Side-chain edits in a nanobody designed against a Pseudomonas Hpt domain-containing protein

The starting design is a 120-residue nanobody (VHH) that sits against helices of an Hpt domain-containing protein from Pseudomonas, using all three CDR loops and part of its framework. Every structure and binding effect described here is a computed prediction, not a measurement.

Target sequence: MLVSLMNEAREDGALLEQALASADAPLVMERLHRLVGSLAFVGGADLERHGEQLIAQVQVYGLVASTPQLHAFQRNLQVYITYLSRL

Starting design: QVQLVETGGGLVQAGGSLRLSCAASGNTSSVYVMGWFRQAPGKQRELVAAITRRGVAIYADSVKGRFTISRDNTKGSVYLQMNSLKPEDTAVYYCAAYSIDSSGRSDRYWGRGTQVTVSS

The two are predicted to dock like this:
Amino acid sequence: MLVSLMNEAREDGALLEQALASADAPLVMERLHRLVGSLAFVGGADLERHGEQLIAQVQVYGLVASTPQLHAFQRNLQVYITYLSRL
Amino acid sequence: QVQLVETGGGLVQAGGSLRLSCAASGNTSSVYVMGWFRQAPGKQRELVAAITRRGVAIYADSVKGRFTISRDNTKGSVYLQMNSLKPEDTAVYYCAAYSIDSSGRSDRYWGRGTQVTVSS
Repeated sequence: MLVSLMNEAREDGALLEQALASADAPLVMERLHRLVGSLAFVGGADLERHGEQLIAQVQVYGLVASTPQLHAFQRNLQVYITYLSRL
Repeated sequence: QVQLVETGGGLVQAGGSLRLSCAASGNTSSVYVMGWFRQAPGKQRELVAAITRRGVAIYADSVKGRFTISRDNTKGSVYLQMNSLKPEDTAVYYCAAYSIDSSGRSDRYWGRGTQVTVSS
């Protein structure tokens, strides 16, 4: 249940990193939308809000301008998932 | 296939307020981000504010604390409350909408713009 959602978020986070490395804007957006949806169910409200801000930022400013903030988001996601794995 | 109609522009004294409205119509089910840009004579068009369908907003630094973007998903409308207006806010304000499909592909739509003039 919770473990299943955390594993999906971990996988989507890794796939987000791959999409960033390939500069694939549609794939970045797809993964961001999935992650934001998952975070709503696992209680990551601050991280969920950050992901929503990045969705708007990528659409408005483009992927290149948003990449540093997307990397910061991915790092924060990994920290949060690690926290959840300890209950 | 998204049409945007802005209203609410006009002439106002410095320190005053205006509220801009933008109504979206057409294939709006895929519109996730809506927002406002502005362009003053001789300057590049710049973001003012944007908001997601879930109500999360971003703002340009120059308007933080003075402008508020909001959205009514039922009506398909986005609003910009502009308070403490300054002469440097004088510009044509454009509504923008951004669609996104299930594969992450995105399109952008513009309104025709509405003039805001702030006199000192």

Numbering is sequential along each chain and follows no antibody scheme. In CDR1, Tyr32 lies against target His33, Glu52 and Ile55, and Val33 against target Ala56 and Gln59. CDR2 hydrogen-bonds to target Glu52 through Thr52 and forms a salt bridge to target Glu48 through Arg54. Framework residues Phe37 and Leu47 cover target Val60, with Leu47 also reaching Tyr61, while CDR3 meets target Met29, Gln59 and Val60. All edits are in the binder, and each mutant is compared with the parent, the best design up to that point.

The first mutant combines Val56Tyr in CDR2 with Tyr98Phe and Ser102Gly in CDR3. Val56 touches target Glu52 and Gln53, Tyr98 touches target Gln59 and Val60, and Ser102 has no steady contact. Against the target, this form is predicted to perform far better than the parent, and all three edits are carried forward. Tyr56 lies along target Arg49 and Glu52, Phe98 keeps the old contacts, and Gly102 grazes target Glu30. New hydrogen bonds join the binder's Ala57 backbone to target Gln53, and its Arg108 to the backbone of target Gln59 and Val60. The larger ring at 56 and these bonds may explain the gain, though no single edit can be credited.

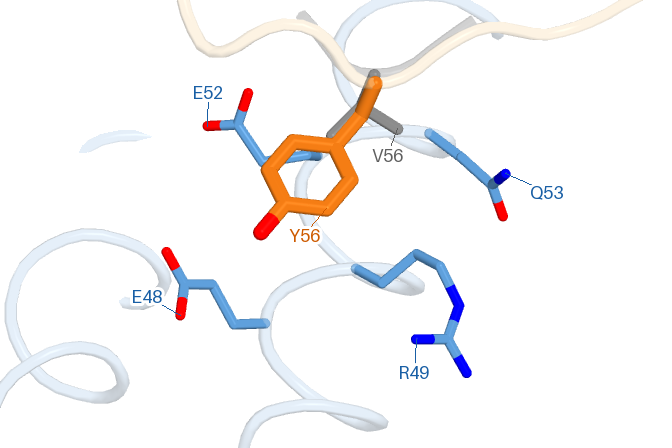
Val56Tyr near target Glu48, Arg49, Glu52 and Gln53, with the old side chain gray, the new one orange and target residues blue. These views use one predicted model apiece and draw its polar contacts as dashes; the text counts only contacts that most of the models share.

Thr52Asn replaces a CDR2 residue that rests against target Glu52 and hydrogen-bonds to it. The variant is expected to leave the binder far less able to bind, and it has no reliable modelled position on the target. Asparagine can also donate a hydrogen bond, so the site probably depends on threonine's branched shape or the exact placement of its hydroxyl.

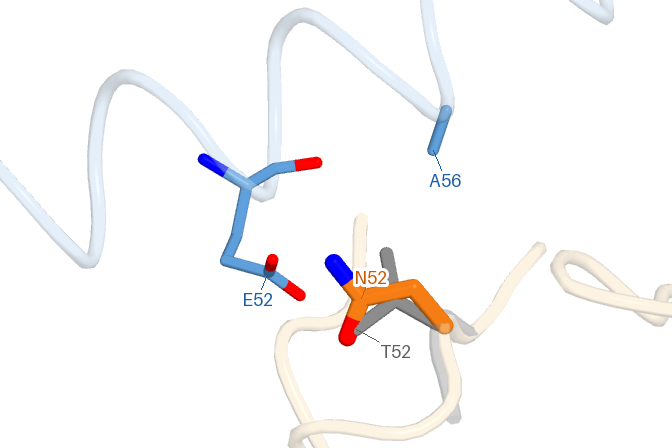
Thr52Asn laid onto the parent's pose, with target Glu52 and Ala56.

Val33Ile, Phe98Leu and Ile100Met alter three hydrophobic contacts: Val33 with target Ala56 and Gln59, Phe98 with target Gln59 and Val60, and Ile100 with target Met29 and now His33. What follows for predicted binding is severe impairment. No dependable complex emerges. All three positions remain nonpolar, which suggests that shape matters at one or more of them.

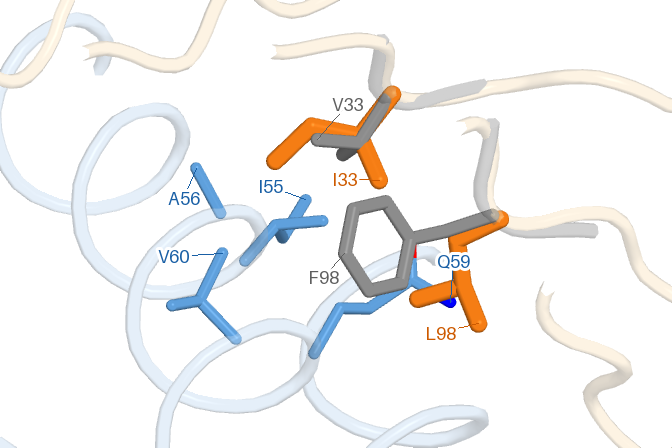
Phe98Leu and Val33Ile laid onto the parent's pose, with target Ile55, Ala56, Gln59 and Val60.

The next mutant carries Val33Pro, Tyr56Phe and Gly102Asp. Val33 meets target Ala56 and Gln59, Tyr56 meets target Arg49 and Glu52, and Gly102 skims target Glu30. Predicted affinity after these edits is greatly reduced, and the binder's placement becomes uncertain. Proline could distort CDR1 and aspartate could be repelled by target Glu30, but neither effect can be separated from the loss of the tyrosine hydroxyl.

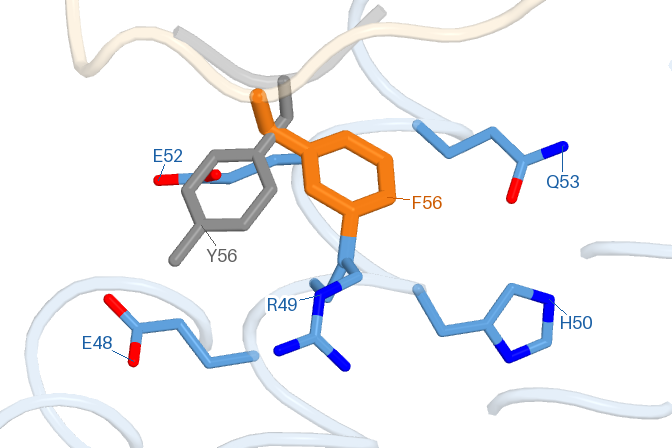
Tyr56Phe with target Glu48, Arg49, His50, Glu52 and Gln53.

Val33Phe changes the contact with target Ala56 and Gln59, while Ser103Asp changes a CDR3 residue that lightly brushes target Pro26 and Glu30. This form is computed to perform far worse than the parent, with no settled binding arrangement. The ring may crowd the target helix, the new negative charge may be unwelcome near target Glu30, or both.

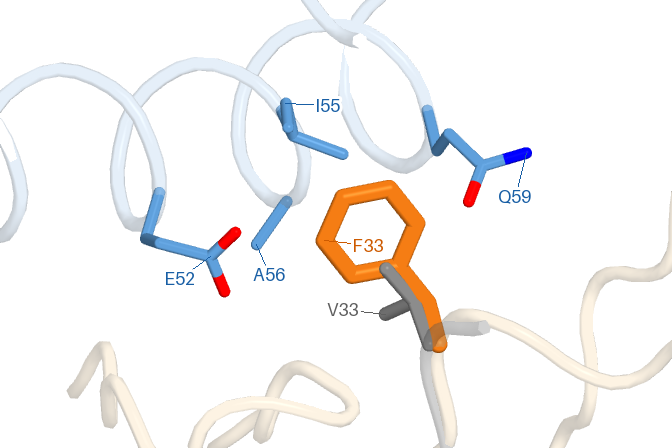
Val33Phe laid onto the parent's pose, with target Glu52, Ile55, Ala56 and Gln59.

Ile100Trp replaces the CDR3 side chain that lies against target Met29 and His33. The variant is predicted to leave the binder better able to bind, and it becomes the parent. Trp100 keeps both contacts and adds target Glu30. The broad indole ring probably covers more of this helix than isoleucine can, and it suits methionine and histidine neighbours.

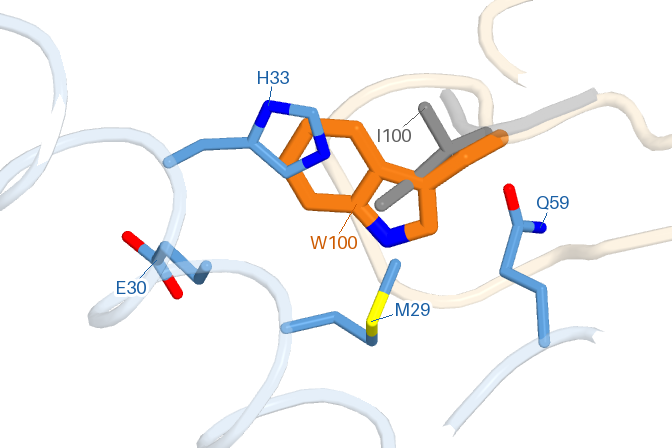
Ile100Trp with target Met29, Glu30, His33 and Gln59.

Val33Gln is a single edit at the contact with target Ala56 and Gln59. The predicted consequence for binding is a large impairment, and the model cannot place the binder with confidence. Here the loss belongs to position 33 alone. Together with the earlier mutants, it suggests a close fit around valine's compact, nonpolar side chain.

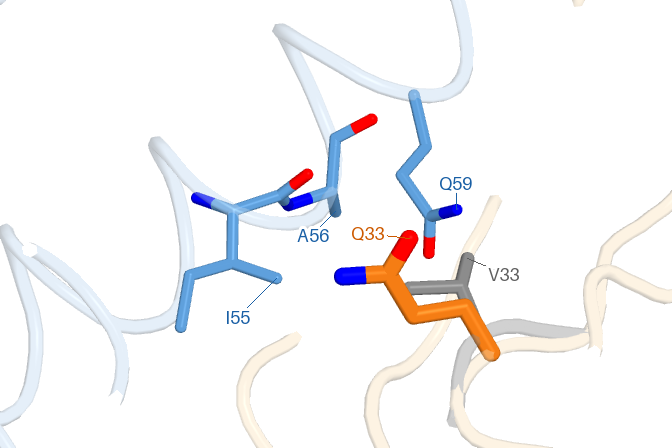
Val33Gln laid onto the parent's pose, with target Ile55, Ala56 and Gln59.

Tyr32Asn replaces the CDR1 residue that touches target His33, Glu52 and Ile55 and hydrogen-bonds to Glu52. Modelled affinity for the target is sharply reduced. Asn32 forms a hydrogen bond to target Gln59 but keeps none of the original contacts, and a bond that the parent makes between its Tyr56 and target Glu48 also disappears. One small polar contact apparently cannot replace a ring that spans two stretches of the target.

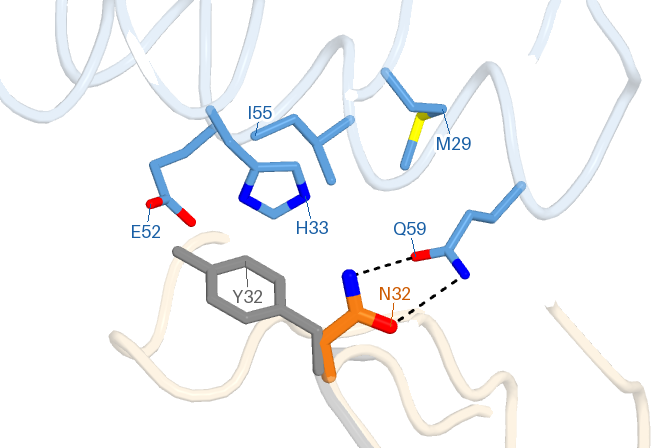
Tyr32Asn with target Met29, His33, Glu52, Ile55 and Gln59.

Tyr56Phe and Ile58Leu both fall in CDR2. Tyr56 hydrogen-bonds to target Glu48 and lies along Arg49 and Glu52, while Ile58 touches target Gln53, Ala56 and Gln57. Against the target, the pair is predicted to perform far worse than the parent. Phe56 lies against target Glu48, Arg49 and Glu52 but has no hydroxyl for the bond, and Leu58 retains only target Gln57. Either the missing bond or the poorer fit of a differently branched side chain could be responsible.

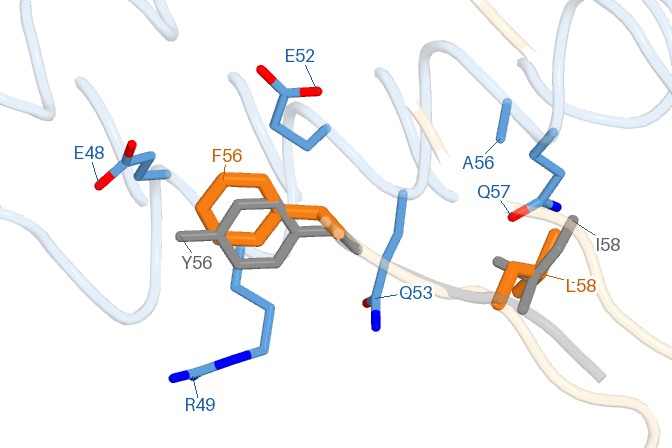
Tyr56Phe and Ile58Leu with target Glu48, Arg49, Glu52, Gln53, Ala56 and Gln57.

Another mutant joins Val33Leu, Phe98Gln and Trp100Asp. Val33 touches target Ala56 and Gln59, Phe98 target Gln59 and Val60, and Trp100 target Met29, Glu30 and His33. The variant is expected to be much less able to bind, and no trustworthy pose is found. Removing two aromatic rings and placing an acid near target Glu30 are plausible causes, as is the altered shape at position 33.

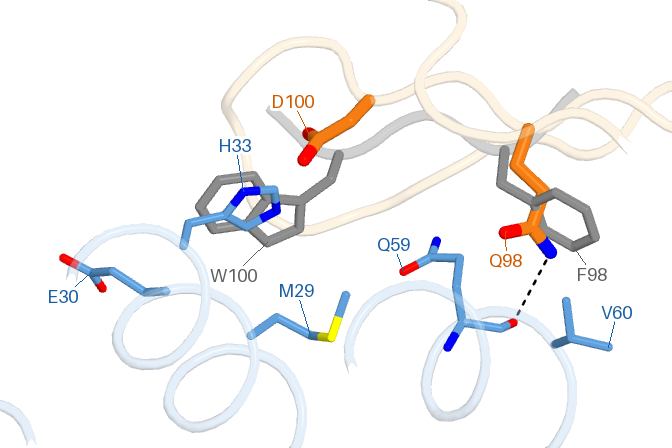
Trp100Asp and Phe98Gln with target Met29, Glu30, His33, Gln59 and Val60.

Ser99Thr and Asp101Ser flank Trp100 in CDR3. Ser99 hydrogen-bonds through its backbone to target Gln59, and Asp101 has no steady contact. What follows for predicted binding is enhancement, and both edits are kept. Thr99 preserves the backbone bond and Ser101 still has no steady partner, but the binder's Ser106 regains a hydrogen bond to target Gln59 that it made in the starting design. The edited residues' own contacts do not explain the gain, which may come from a better-positioned loop or from removing a negative charge.

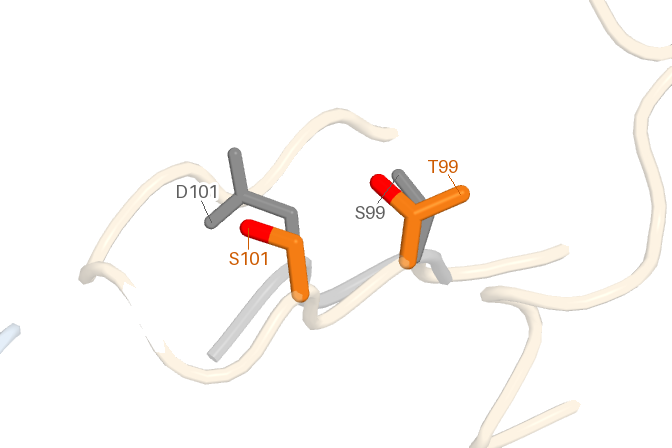
Ser99Thr and Asp101Ser, with no target residue close enough to be drawn.

Tyr32Trp exchanges the ring that meets target His33, Glu52 and Ile55 and hydrogen-bonds to Glu52. Computed affinity after this edit is greatly reduced. Trp32 keeps only target His33. Since both a smaller polar residue and a larger aromatic one lose contacts here, the site seems to favor tyrosine's particular combination of ring size and terminal hydroxyl.

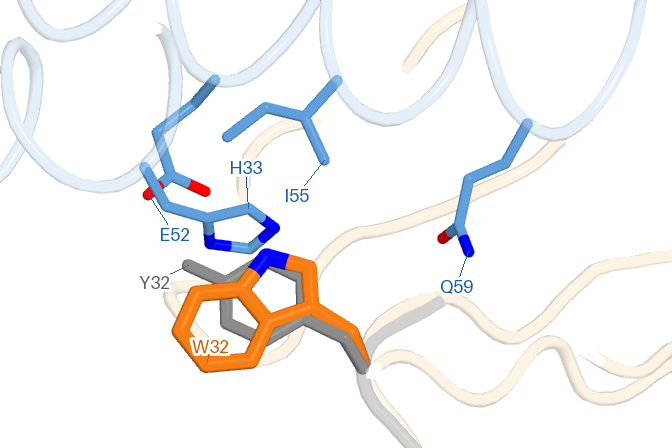
Tyr32Trp with target His33, Glu52, Ile55 and Gln59.

Tyr32Leu, Arg54Leu and Tyr56Pro change three partners of the target's acidic patch. Tyr32 hydrogen-bonds to target Glu52, Arg54 now forms salt bridges with target Glu48 and Glu52, and Tyr56 hydrogen-bonds to target Glu48. This form is predicted to perform far worse than the parent, and its position on the target is unresolved. None of the new side chains can donate a hydrogen bond or offset the negative charge, which probably leaves both glutamates poorly paired.

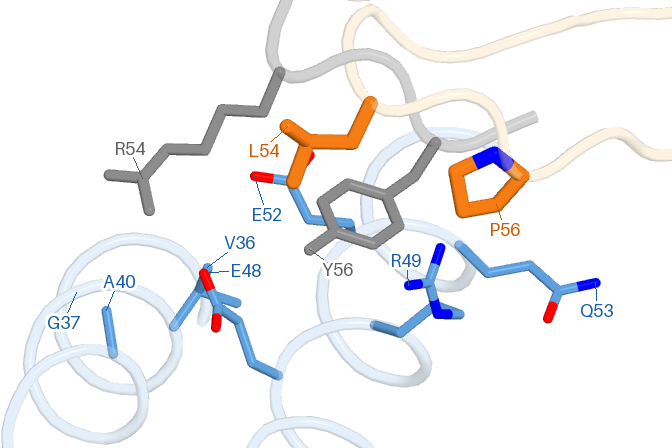
Arg54Leu and Tyr56Pro with nearby target residues, including Glu48, Arg49, Glu52 and Gln53.

Tyr32Leu, Tyr56Trp and Trp100Thr replace an aromatic residue in each CDR. Tyr32 meets target His33, Glu52 and Ile55, Tyr56 meets target Glu48, Arg49 and Glu52, and Trp100 now spans target Pro26, Met29, Glu30 and His33. The variant is predicted to leave the binder far less able to bind, with no reliable complex. The loss of two hydroxyls and of the broad ring at 100 may all contribute, so tryptophan at 56 cannot be judged alone.

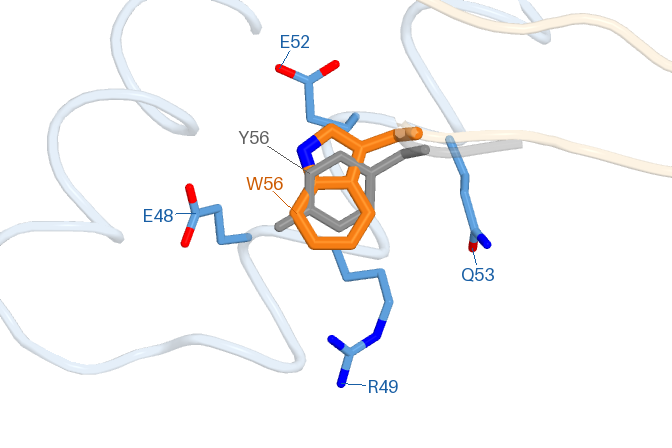
Tyr56Trp with target Glu48, Arg49, Glu52 and Gln53.

Val33Pro, Arg54His and Tyr56Val affect the contact with target Ala56 and Gln59, the salt bridges to target Glu48 and Glu52, and the hydrogen bond to target Glu48, respectively. The expected result for binding is severe impairment, and the binder finds no well-defined position. Histidine is shorter than arginine and mostly uncharged, valine cannot bond to a glutamate through its side chain, and proline may disturb CDR1. Their individual shares are unknown.

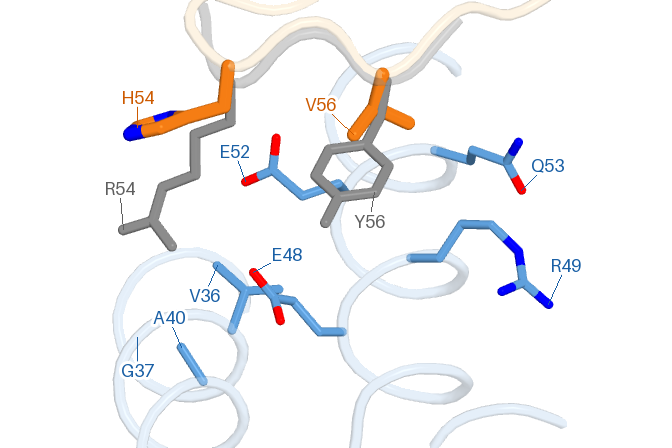
Arg54His and Tyr56Val laid onto the parent's pose, with target residues including Glu48, Arg49, Glu52 and Gln53.

Val33Ser, Ile58Leu and Thr99Ser each remove a β-branched side chain. Val33 touches target Ala56 and Gln59, Ile58 touches target Gln53, Ala56 and Gln57, and the Thr99 backbone bonds to target Gln59. Predicted affinity is steeply reduced, and the modelled pose is unreliable. Serine at 99 made the same backbone bond in earlier parents, so suspicion falls more on the two nonpolar contacts around target Ala56.

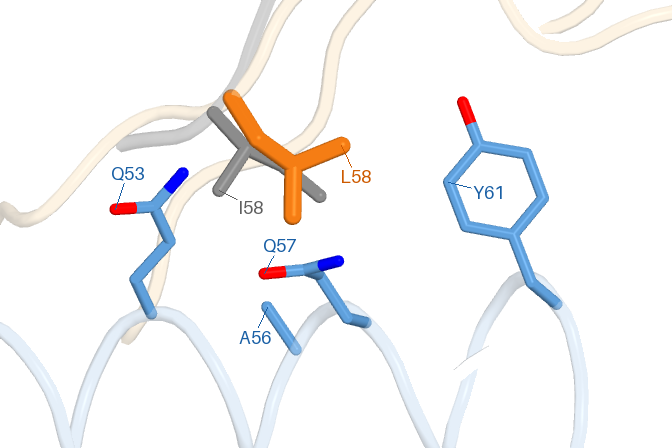
Ile58Leu with target Gln53, Ala56, Gln57 and Tyr61.

Val33Phe is combined with Ala50Val in CDR2 and Arg108Leu in CDR3. Val33 meets target Ala56 and Gln59, Ala50 grazes target Val60, and Arg108 hydrogen-bonds to the backbone of target Gln59 and Val60. Against the target, this form is computed to perform far worse than the parent, without a dependable pose. Leucine cannot make arginine's bonds, and the added bulk at 33 and 50 may hold the binder away from the helix.

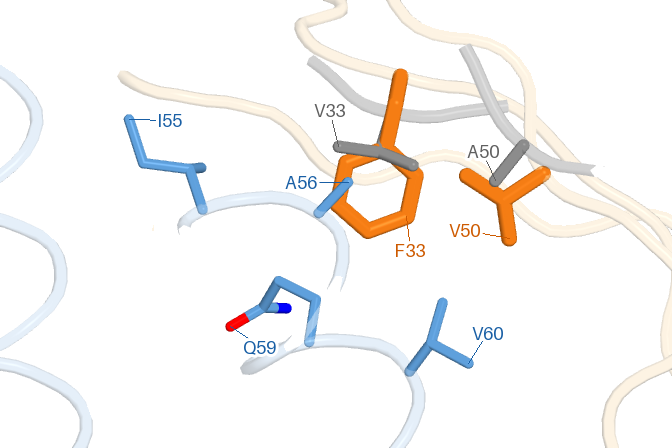
Val33Phe and Ala50Val with target Ile55, Ala56, Gln59 and Val60.

The best design overall carries Val56Tyr, Tyr98Phe, Ser99Thr, Ile100Trp, Asp101Ser and Ser102Gly. It is predicted to bind far better than the starting design, and its interface is modelled with confidence.

Final design: QVQLVETGGGLVQAGGSLRLSCAASGNTSSVYVMGWFRQAPGKQRELVAAITRRGYAIYADSVKGRFTISRDNTKGSVYLQMNSLKPEDTAVYYCAAFTWSGSGRSDRYWGRGTQVTVSS

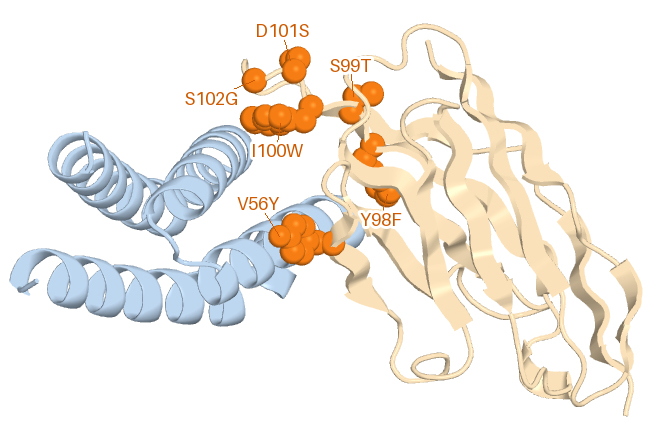
The whole final complex, with the target pale blue, the binder pale orange and the side chains that differ from the start as orange spheres.

The predictions favor a binder that meets target Glu48 and Glu52 with well-placed hydrogen-bond donors and a positive charge, supplied here by Tyr32, Thr52, Arg54 and Tyr56. Around target Ala56 they favor close-fitting, β-branched nonpolar side chains, Val33 and Ile58. Target Val60 is covered by the binder's hydrophobic Phe37, Leu47 and Phe98, while target Gln59 takes hydrogen bonds from the Thr99 backbone, Ser106 and Arg108. On the helix from target Pro26 to His33, a broad aromatic ring at binder position 100 is preferred, and it is the only gain traced to a single edit.

The predictions argue against replacing binder Tyr32, Val33 or Thr52, each of which is sensitive to a lone edit, even a chemically similar one at 32 and 52. With less certainty, because the edits come in groups, they also disfavor removing the charge at 54 or 108, dropping the hydroxyl at 56, using leucine at 58, and placing acidic residues in CDR3 near target Glu30.